Client: A histidine sits on a strand in this site, with two of the binder's phenylalanines against it. The target is a CHRD domain-containing protein, with this sequence: MIALRKMNLAVVLWALASGVAFGDTVALKADLEPSSEVPPRVSHGHGMLNATFDTSTKSLQWTVTYEGLSGPATAAHFHGPAPVGQNAKVQVPIDKNALASPIKGSAALTEQQVTDLMAGQWYFNVHTAQNPMGEIRGQVLPAN

The starting design is a 63-residue helical minibinder: QEFDEAVDNIDSDEDLREAYETALEMRDYMYRWFDSDADDDFYKAVMRYIRRVKRKYRRRFLQ

The predicted pose of the binder on its target:
């Protein structure tokens, strides 16, 4: 019985031709600091974003930790496109039920969002009631 | 929610005047950087806070 050696040639060619790739993951990080907000904030808050981007699914997955905020987080977002020192529109809001540290989540990105993210043009921030326009912020950059 | 309780806790006239001026700055920030038609609970909560601060200000100072 040699049924295990029968792989359909069309299935193999389909996989190769369709671009069903074994995805590369890109590691990303952001250091979240009050001085990185625009305008800069004075706070004891700080945090770190660690994320992975899967190029085959266009999926971003993140874990954010933070400490020392002036109060409970009221919101958090990815924003872009903007370099350090400029504000930008919201791209991915964080679920209101996922704001406690560690913040975990995932989102499928559009092609434009992938372009901007990979160009280092996205930032992440966390809002509080005392700092409703943002308390801590960091640019999302390659982790290496 | 933190925003809802924040309005109720504004007590002094000076705190209310400051909250009103801050609310106008927050409104301009939200219009610039957030889409007004988003289903973002944060956007909705901030806009409700702003409306409530403005209403409290009018009742106290502009009767």
């Amino acid at each position: 019985m040699i049924a295990l050696r029968k792989m359909n040639l069309a299935v193999v060619l389909w996989a190769l031709a369709s671009g069903v790739a074994f995805g590369d993951t890109v590691a990303l990080k952001a250091d979240l600091e009050p001085s990185s907000e625009v305008p800069p904030r004075v706070s004891h808050g700080h945090g770190m974003l660690n994320a992975t981007f899967d190029t085959s699914t266009k999926s971003l997955q993140w874990t954010v930790t933070y400490e020392g905020l002036s109060g409970p987080a009221t919101a958090a977002h990815f924003h872009g496109p903007a370099p350090v020192g400029q504000n930008a529109k919201v791209q991915v809001p964080i679920d209101k039920n996922a704001l406690a540290s560690p913040i975990k989540g995932s989102a499928a990105l559009t092609e434009q969002q992938v372009t901007d993210l990979m160009a280092g043009q996205w930032y992440f921030n966390v809002h509080t009631a005392q700092n409703p326009m943002g308390e801590i912020r960091g640019q999302v950059l390659p982790a290496n | 929610q933190e925003f809802d309780e924040a309005v109720d806790n504004i007590d002094s006239d000076e705190d209310l005047r400051e909250a009103y001026e801050t609310a106008l700055e927050m409104r301009d920030y939200m219009y610039r950087w957030f889409d007004s038609d988003a289903d973002d609970d944060f956007y909705k909560a901030v806009m409700r806070y702003i409306r409530r601060v403005k209403r409290k200000y009018r009742r106290r100072f502009l009767q």

How do the two meet?

Consultant: That histidine is the target's His77, touched by the binder's Phe34 and Phe42. To one side, the end of binder helix 2 meets the target from Asn87 to Val90. To the other, binder Phe3, Met26 and Tyr29 cover the target loop holding Pro132 and Met133. All structures and effects here come from a predictive model, and real binding may differ. Residues numbered above 63 are the target's, and lower ones are the binder's unless stated otherwise.

Client: The first step puts tryptophan in place of Tyr29, tyrosine in place of Arg32 and leucine in place of Phe42. Tyr29 hydrogen-bonds to the Met133 backbone, Arg32 grazes Lys89, and Phe42, in helix 3, lies against Ala75, His77 and His127. What happens?

Consultant: Computed binding goes down, and the binder has no reliable placement. Losing the tyrosine hydroxyl or the ring beside the histidines could be responsible. The starting design stays.

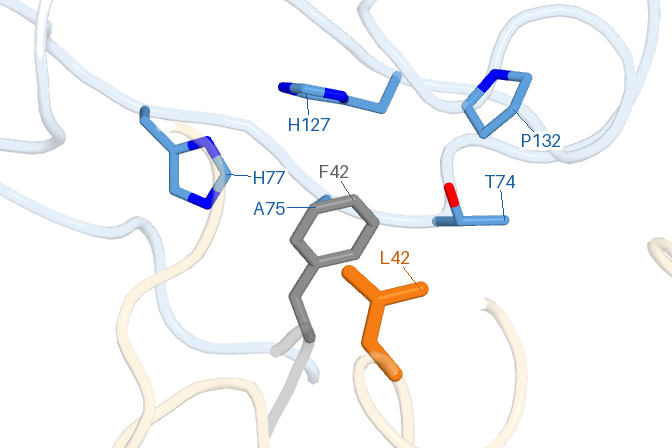
Leucine in place of Phe42 near Ala75, His77 and His127, with the old side chain gray, the new one orange and target residues blue. Only one of the repeated predictions is pictured each time, with dashes for its possible hydrogen bonds; some don't hold up in repeat predictions, and the text doesn't count them.

Client: What about tyrosine in place of Trp33 alone? That helix 2 tryptophan rests on Asn87 and Ala88, and its backbone hydrogen-bonds to that of Val90.

Consultant: Computed binding goes up, making this the best design so far. Tyrosine keeps the same contacts, so they don't explain the gain, though a smaller ring may fit this loop more comfortably.

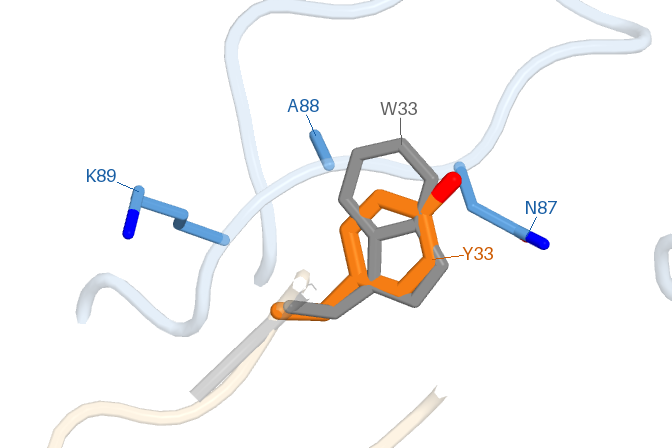
Tyrosine in place of Trp33, beside Asn87, Ala88 and Lys89.

Client: Next come arginine in place of Glu2, which touches Pro72, and methionine in place of the new Tyr33 on Asn87 and Ala88.

Consultant: Computed binding goes down sharply, with no dependable pose. A flexible methionine may be a poor replacement for a flat ring, but the charge reversal at position 2 could also matter.

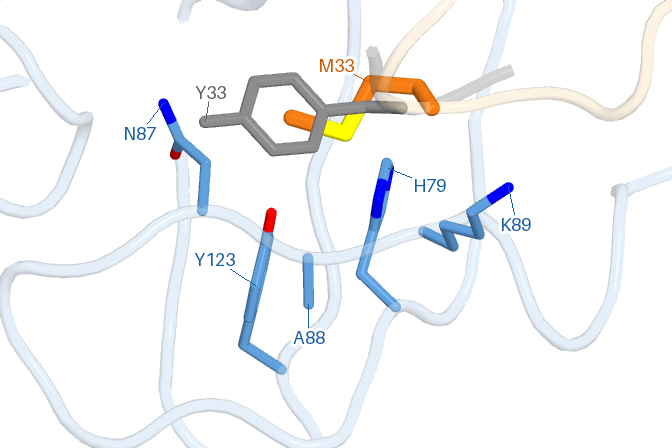
Methionine in place of Tyr33, near Asn87, Ala88 and Lys89.

Client: And leucine in place of Tyr29, glutamine in place of Arg32 and threonine in place of Asp39? Tyr29 holds Met133 and Arg32 brushes Lys89. Asp39, in the loop before helix 3, hydrogen-bonds to His77 and touches Pro93.

Consultant: Computed binding goes far down, and the placement becomes uncertain. Leucine has no hydroxyl and threonine no carboxylate, so lost hydrogen bonds are a plausible cause.

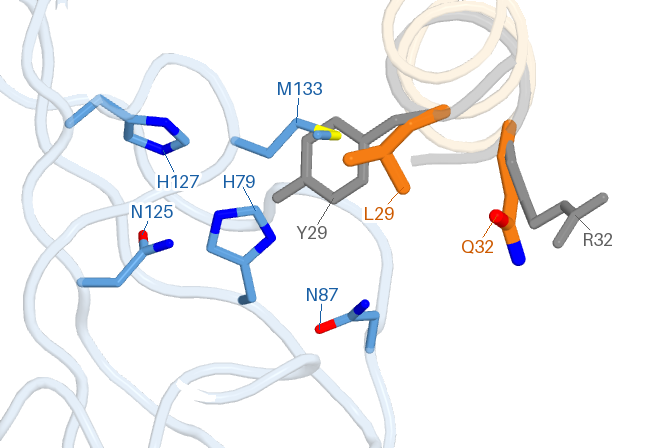
Leucine in place of Tyr29 and glutamine in place of Arg32, overlaid on the earlier pose near Asn87, His127 and Met133.

Client: How about valine in place of Glu2, next to Pro72, with arginine in place of Phe42, on Ala75 and the histidines?

Consultant: That sends computed binding down steeply, leaving no trustworthy contacts. I suspect that a charged, flexible arginine suits this patch less than a nonpolar ring, although the valine's part is unknown.

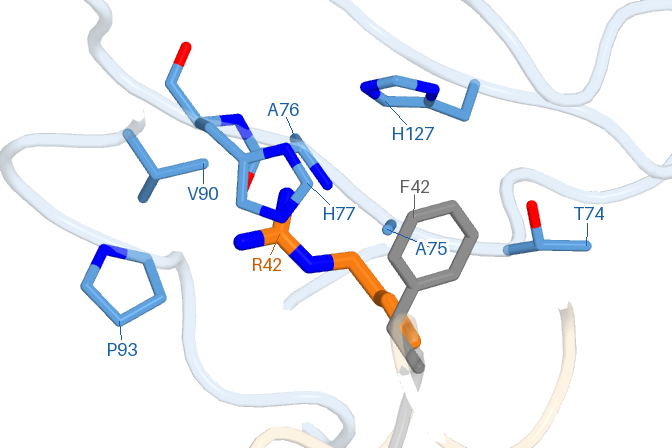
Arginine in place of Phe42, overlaid on the earlier pose near Ala75, His77 and His127.

Client: Now take tryptophan in place of Met26, which lies on Pro132 and Met133, and methionine in place of Asp39, the partner of His77.

Consultant: Computed binding goes down a long way, and the model cannot settle the binder. Tryptophan may crowd the proline, while methionine cannot reproduce the aspartate's hydrogen bond.

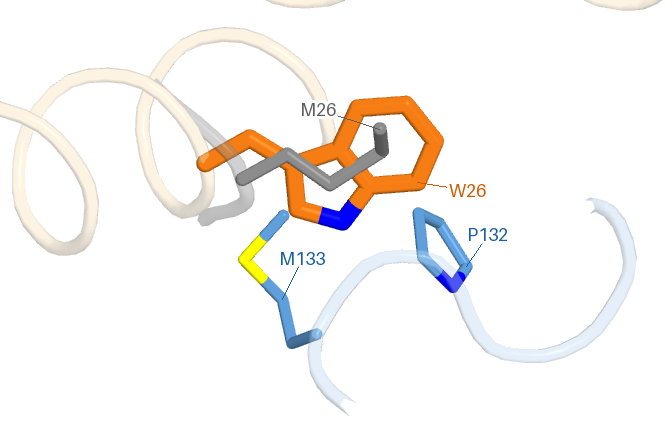
Tryptophan in place of Met26, beside Pro132 and Met133.

Client: What of lysine in place of Tyr33 and isoleucine in place of Asp39? The old residues meet the Asn87 loop and His77, respectively.

Consultant: Down goes computed binding, by a wide margin and without a clear pose. Lysine brings positive charge near Lys89 and isoleucine removes a polar partner for His77, so either could hurt.

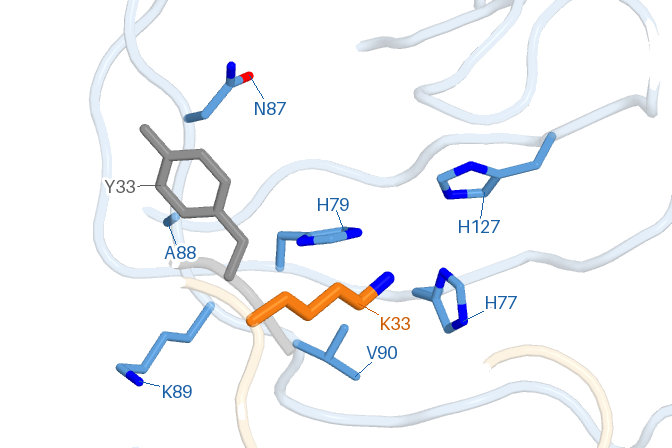
Lysine in place of Tyr33, overlaid on the earlier pose near Asn87, Ala88 and Lys89.

Client: Then there is valine in place of Glu2, isoleucine in place of Tyr29 and methionine in place of Phe34. Glu2 touches Pro72, Tyr29 holds Met133, and Phe34 covers His77, His79 and Val90.

Consultant: Computed binding goes down heavily, and the new contacts are too uncertain to read. Losing the ring and hydroxyl of Tyr29 is one candidate, though this step doesn't isolate it.

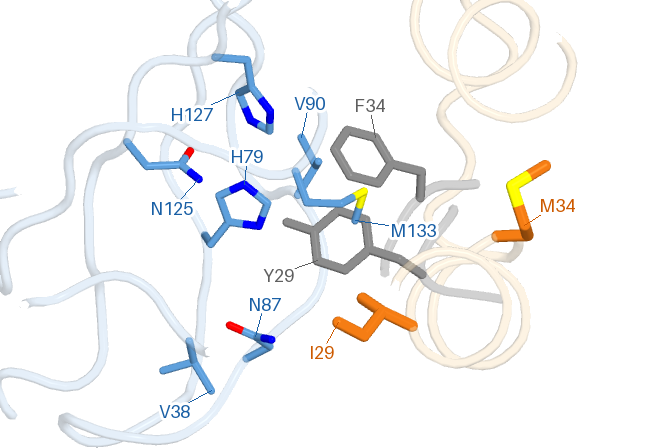
Isoleucine in place of Tyr29 and methionine in place of Phe34, near His79, Val90 and Met133.

Client: Suppose we have aspartate in place of Glu2, by Pro72, and tyrosine in place of both Phe34 and Phe42, the rings on His77?

Consultant: Computed binding goes down, with no secure placement. These substitutions are conservative, but a hydroxyl buried without a partner can be costly, which may apply to either ring.

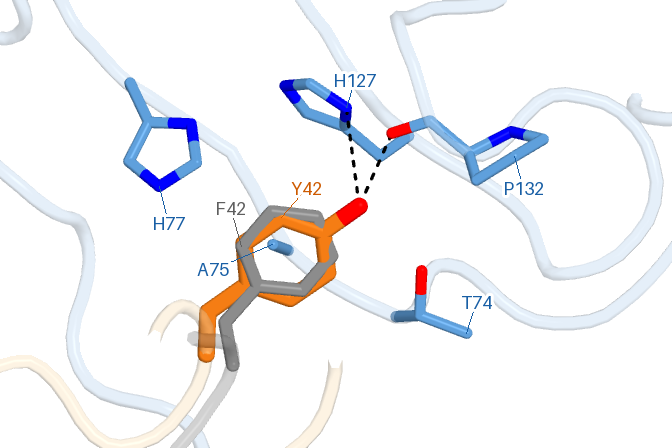
Tyrosine in place of Phe42, near Ala75, His77 and His127.

Client: And asparagine in place of both Tyr33 and Phe34? Together they cover Asn87, Ala88, Val90, His77 and His79.

Consultant: Computed binding goes down greatly, and no convincing pose emerges. Small polar side chains probably give up too much packing, and asparagine is also a poor helix former.

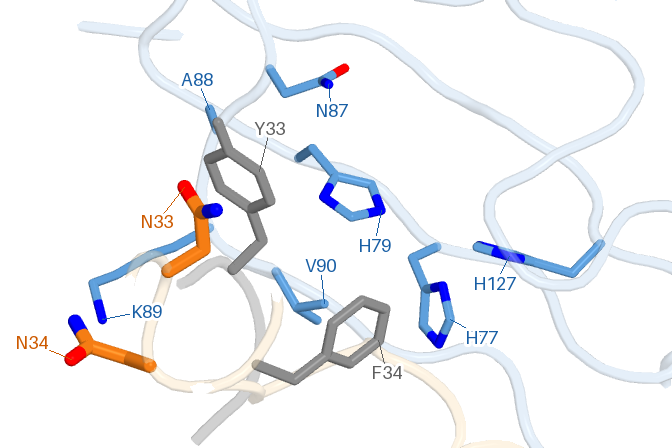
Asparagine in place of Tyr33 and Phe34, overlaid on the earlier pose near His77, Asn87 and Val90.

Client: The next step has leucine in place of Ala6 in helix 1 and glutamate in place of Ala45 in helix 3. Neither alanine consistently touches the target.

Consultant: Computed binding goes up, and both substitutions join Tyr33 in the best design so far. Leu6 reaches Ala129 and Gln130, while Glu45 makes no lasting contact. The added packing is the likelier reason, though glutamate could help indirectly.

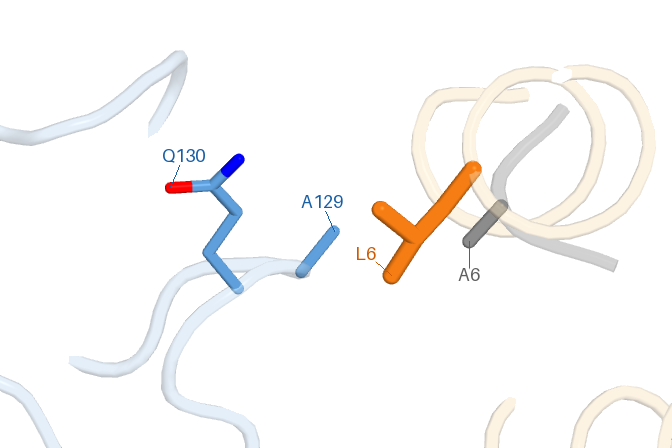
Leucine in place of Ala6, beside Ala129 and Gln130.

Client: What about threonine in place of Glu2, lysine in place of Arg32 and valine in place of Phe34? Glu2 touches Pro72, the Arg32 backbone now hydrogen-bonds to Lys89, and Phe34 covers His77, His79 and Val90.

Consultant: Computed binding goes up, so all three carry forward. Thr2 just grazes Ala129, Lys32 keeps the backbone bond, and Val34 touches only Val90. The salt bridge from Asp35 to Lys89 disappears. These contacts don't explain the gain, but position 34 evidently can do without a ring.

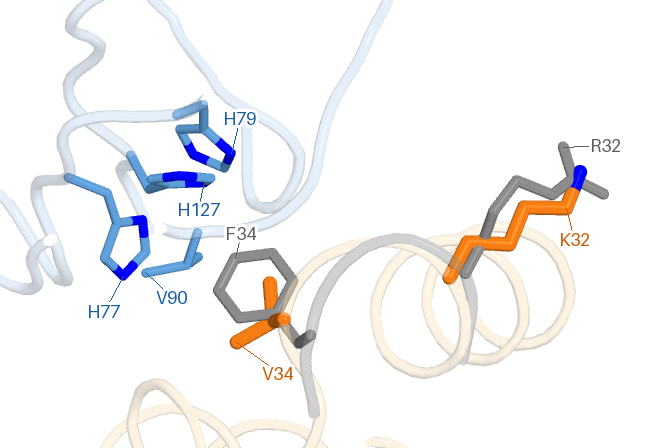
Valine in place of Phe34 and lysine in place of Arg32, with His77, His79 and Val90.

Client: In helix 2, how do isoleucine in place of Thr22 and alanine in place of Met26 fare? Thr22 has no regular target contact, and Met26 rests on Pro132.

Consultant: They take computed binding up, and both are kept. Ala26 still meets Pro132, Ile22 stays off the interface, and Gln1 gains a hydrogen bond to Gln130. Alanine may let the target loop sit more snugly, or isoleucine may steady the binder's fold.

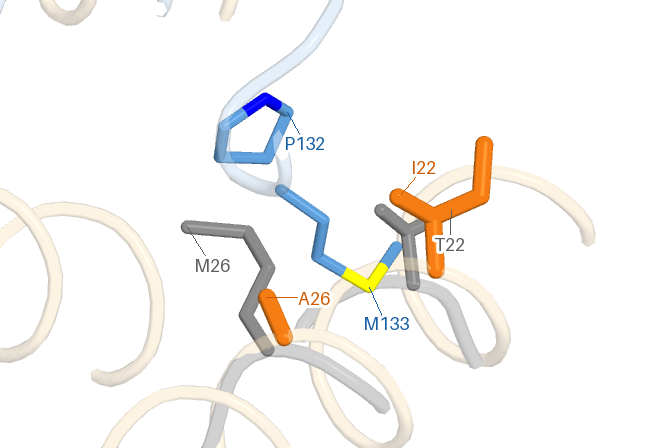
Alanine in place of Met26 and isoleucine in place of Thr22, with Pro132 and Met133.

Client: Next are alanine in place of Ser36 and glutamate in place of Ala38, both in the loop after helix 2. Ser36 has no stable target contact, and Ala38 touches Val90.

Consultant: Computed binding goes down. Ala36 finds no partner and Glu38 only skims Pro93. Val34 leaves Val90, Asp39 stops packing against His77, and Gln1 loses its hydrogen bond. Perhaps a larger, charged residue at position 38 displaces the loop.

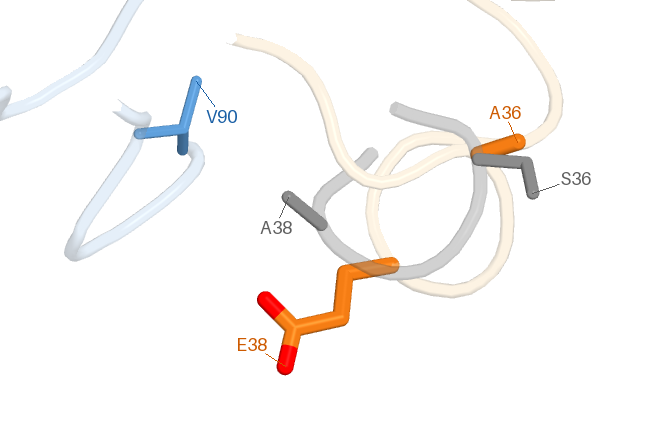
Glutamate in place of Ala38 and alanine in place of Ser36, with Val90.

Client: And isoleucine in place of Phe3 by itself? That helix 1 ring sits among Thr74, Ala129 and Pro132.

Consultant: Computed binding goes down sharply. Ile3 hardly reaches Ala129. Ile22 and Val46 pick up Pro132, but the Gln1 hydrogen bond goes, as does the packing of Asp39 on His77 and Asp41 on Lys96. The ring seems to fill a space that a shorter, branched side chain cannot.

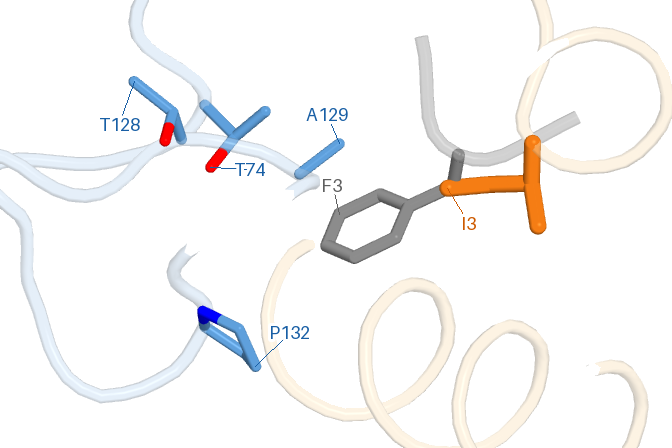
Isoleucine in place of Phe3, near Thr74, Ala129 and Pro132.

Client: What follows from methionine in place of Gln1, glutamate in place of Ala38 and arginine in place of Lys44? Gln1 bonds to Gln130, Ala38 meets Val90, and Lys44 has no steady partner on the target.

Consultant: Computed binding goes far down. Met1 forms a backbone hydrogen bond with Ser70, Glu38 brushes Val90 and Pro93, and Arg44 stays unengaged. Phe3 loses Pro132, Lys32 its bond to Lys89, and Asp39 its packing on His77. That last loss occurs in both Glu38 variants, which casts suspicion on the glutamate without isolating it.

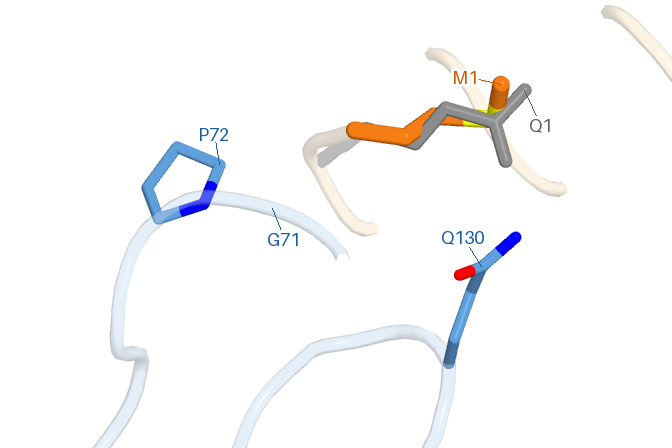
Methionine in place of Gln1, with Gly71, Pro72 and Gln130.

Client: How about methionine in place of Tyr29, now against both His127 and Met133, with isoleucine in place of Val34, on Val90?

Consultant: Computed binding goes down steeply, and the binder adopts a different pose. Met29 touches the target's Pro39, Arg41 and Met133, while Ile34 meets Asn87 and Met133. The tyrosine may help fix the binder's orientation, though the extra bulk at 34 could contribute.

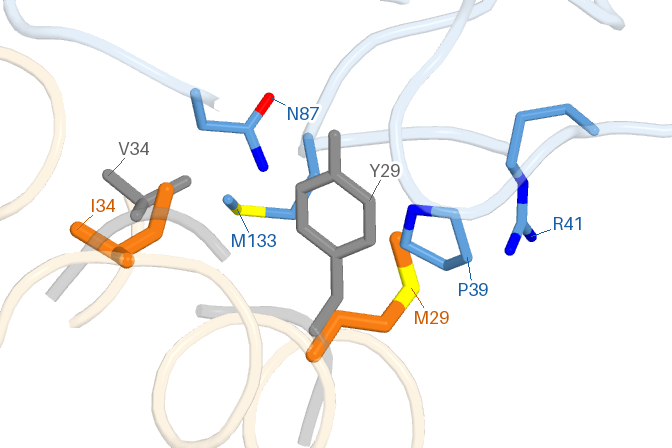
Methionine in place of Tyr29 and isoleucine in place of Val34, with the old binder overlaid on the new pose near target Pro39, Arg41, Asn87 and Met133.

Client: What does valine in place of Tyr33 do alone? The tyrosine now spans Asn87, Ala88 and Lys89, with its backbone bonded to Val90.

Consultant: Computed binding goes down a long way, and the pose becomes unreliable. Valine is probably too short to cover that loop, and its branching may disturb the backbone bond.

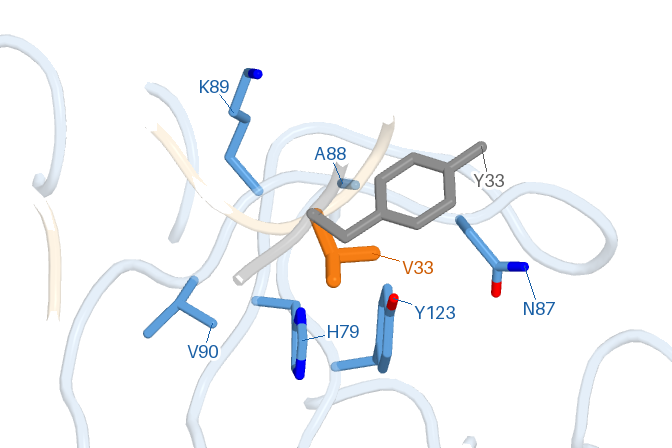
Valine in place of Tyr33, near Asn87, Ala88, Lys89 and Val90.

Client: And valine in place of Tyr33, on that same loop, together with isoleucine in place of Phe42, which covers Thr74, Ala75, His77 and His127?

Consultant: Again computed binding goes far down, with no credible placement. Val33 does that unaided, so this says little about the isoleucine.

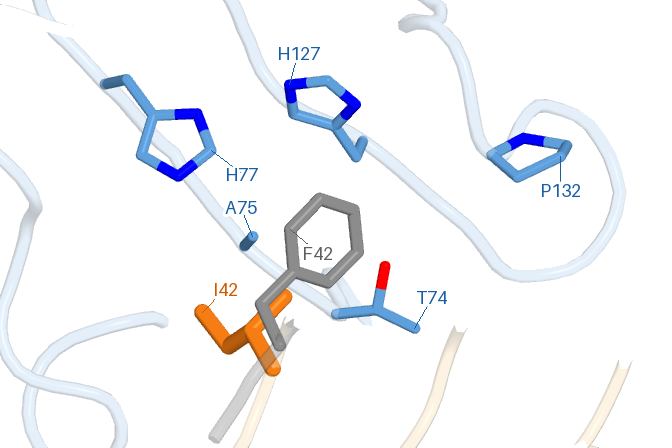
Isoleucine in place of Phe42, overlaid on the earlier pose near Thr74, Ala75, His77 and His127.

Client: Which design comes out best overall?

Consultant: The one carrying Thr2, Leu6, Ile22, Ala26, Lys32, Tyr33, Val34 and Glu45, whose computed binding is far above that of the start: QTFDELVDNIDSDEDLREAYEIALEARDYMYKYVDSDADDDFYKEVMRYIRRVKRKYRRRFLQ

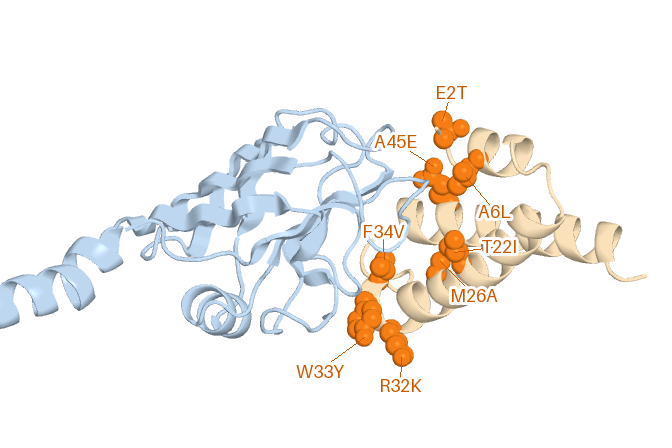
The final complex, with the target pale blue, the binder pale orange and side chains that differ from the start as orange spheres.

Client: So what does this target want from a binder?

Consultant: The predictions favor aromatic rings spread across the site. Single substitutions give the clearest evidence: phenylalanine over isoleucine at position 3, against Thr74, Ala129 and Pro132, and tyrosine over tryptophan or valine at 33, along the Asn87 loop. They also favor keeping Tyr29 on His127 and Met133, Phe42 on His77 and His127, and Asp39 hydrogen-bonded to His77, although these three only ever change alongside other residues.

Around that core, the favored design has leucine at 6 reaching Ala129 and Gln130, and small nonpolar side chains at 26, against Pro132, and at 34 and 38, against Val90. Polar links join Gln1 to Gln130, the Lys32 backbone to Lys89, and Asp41 to Lys96. The predictions argue against trading the rings at 3 and 33 for branched aliphatic side chains. Less directly, they discourage replacing Tyr29, Asp39 or Phe42, or putting tryptophan at 26 or glutamate at 38.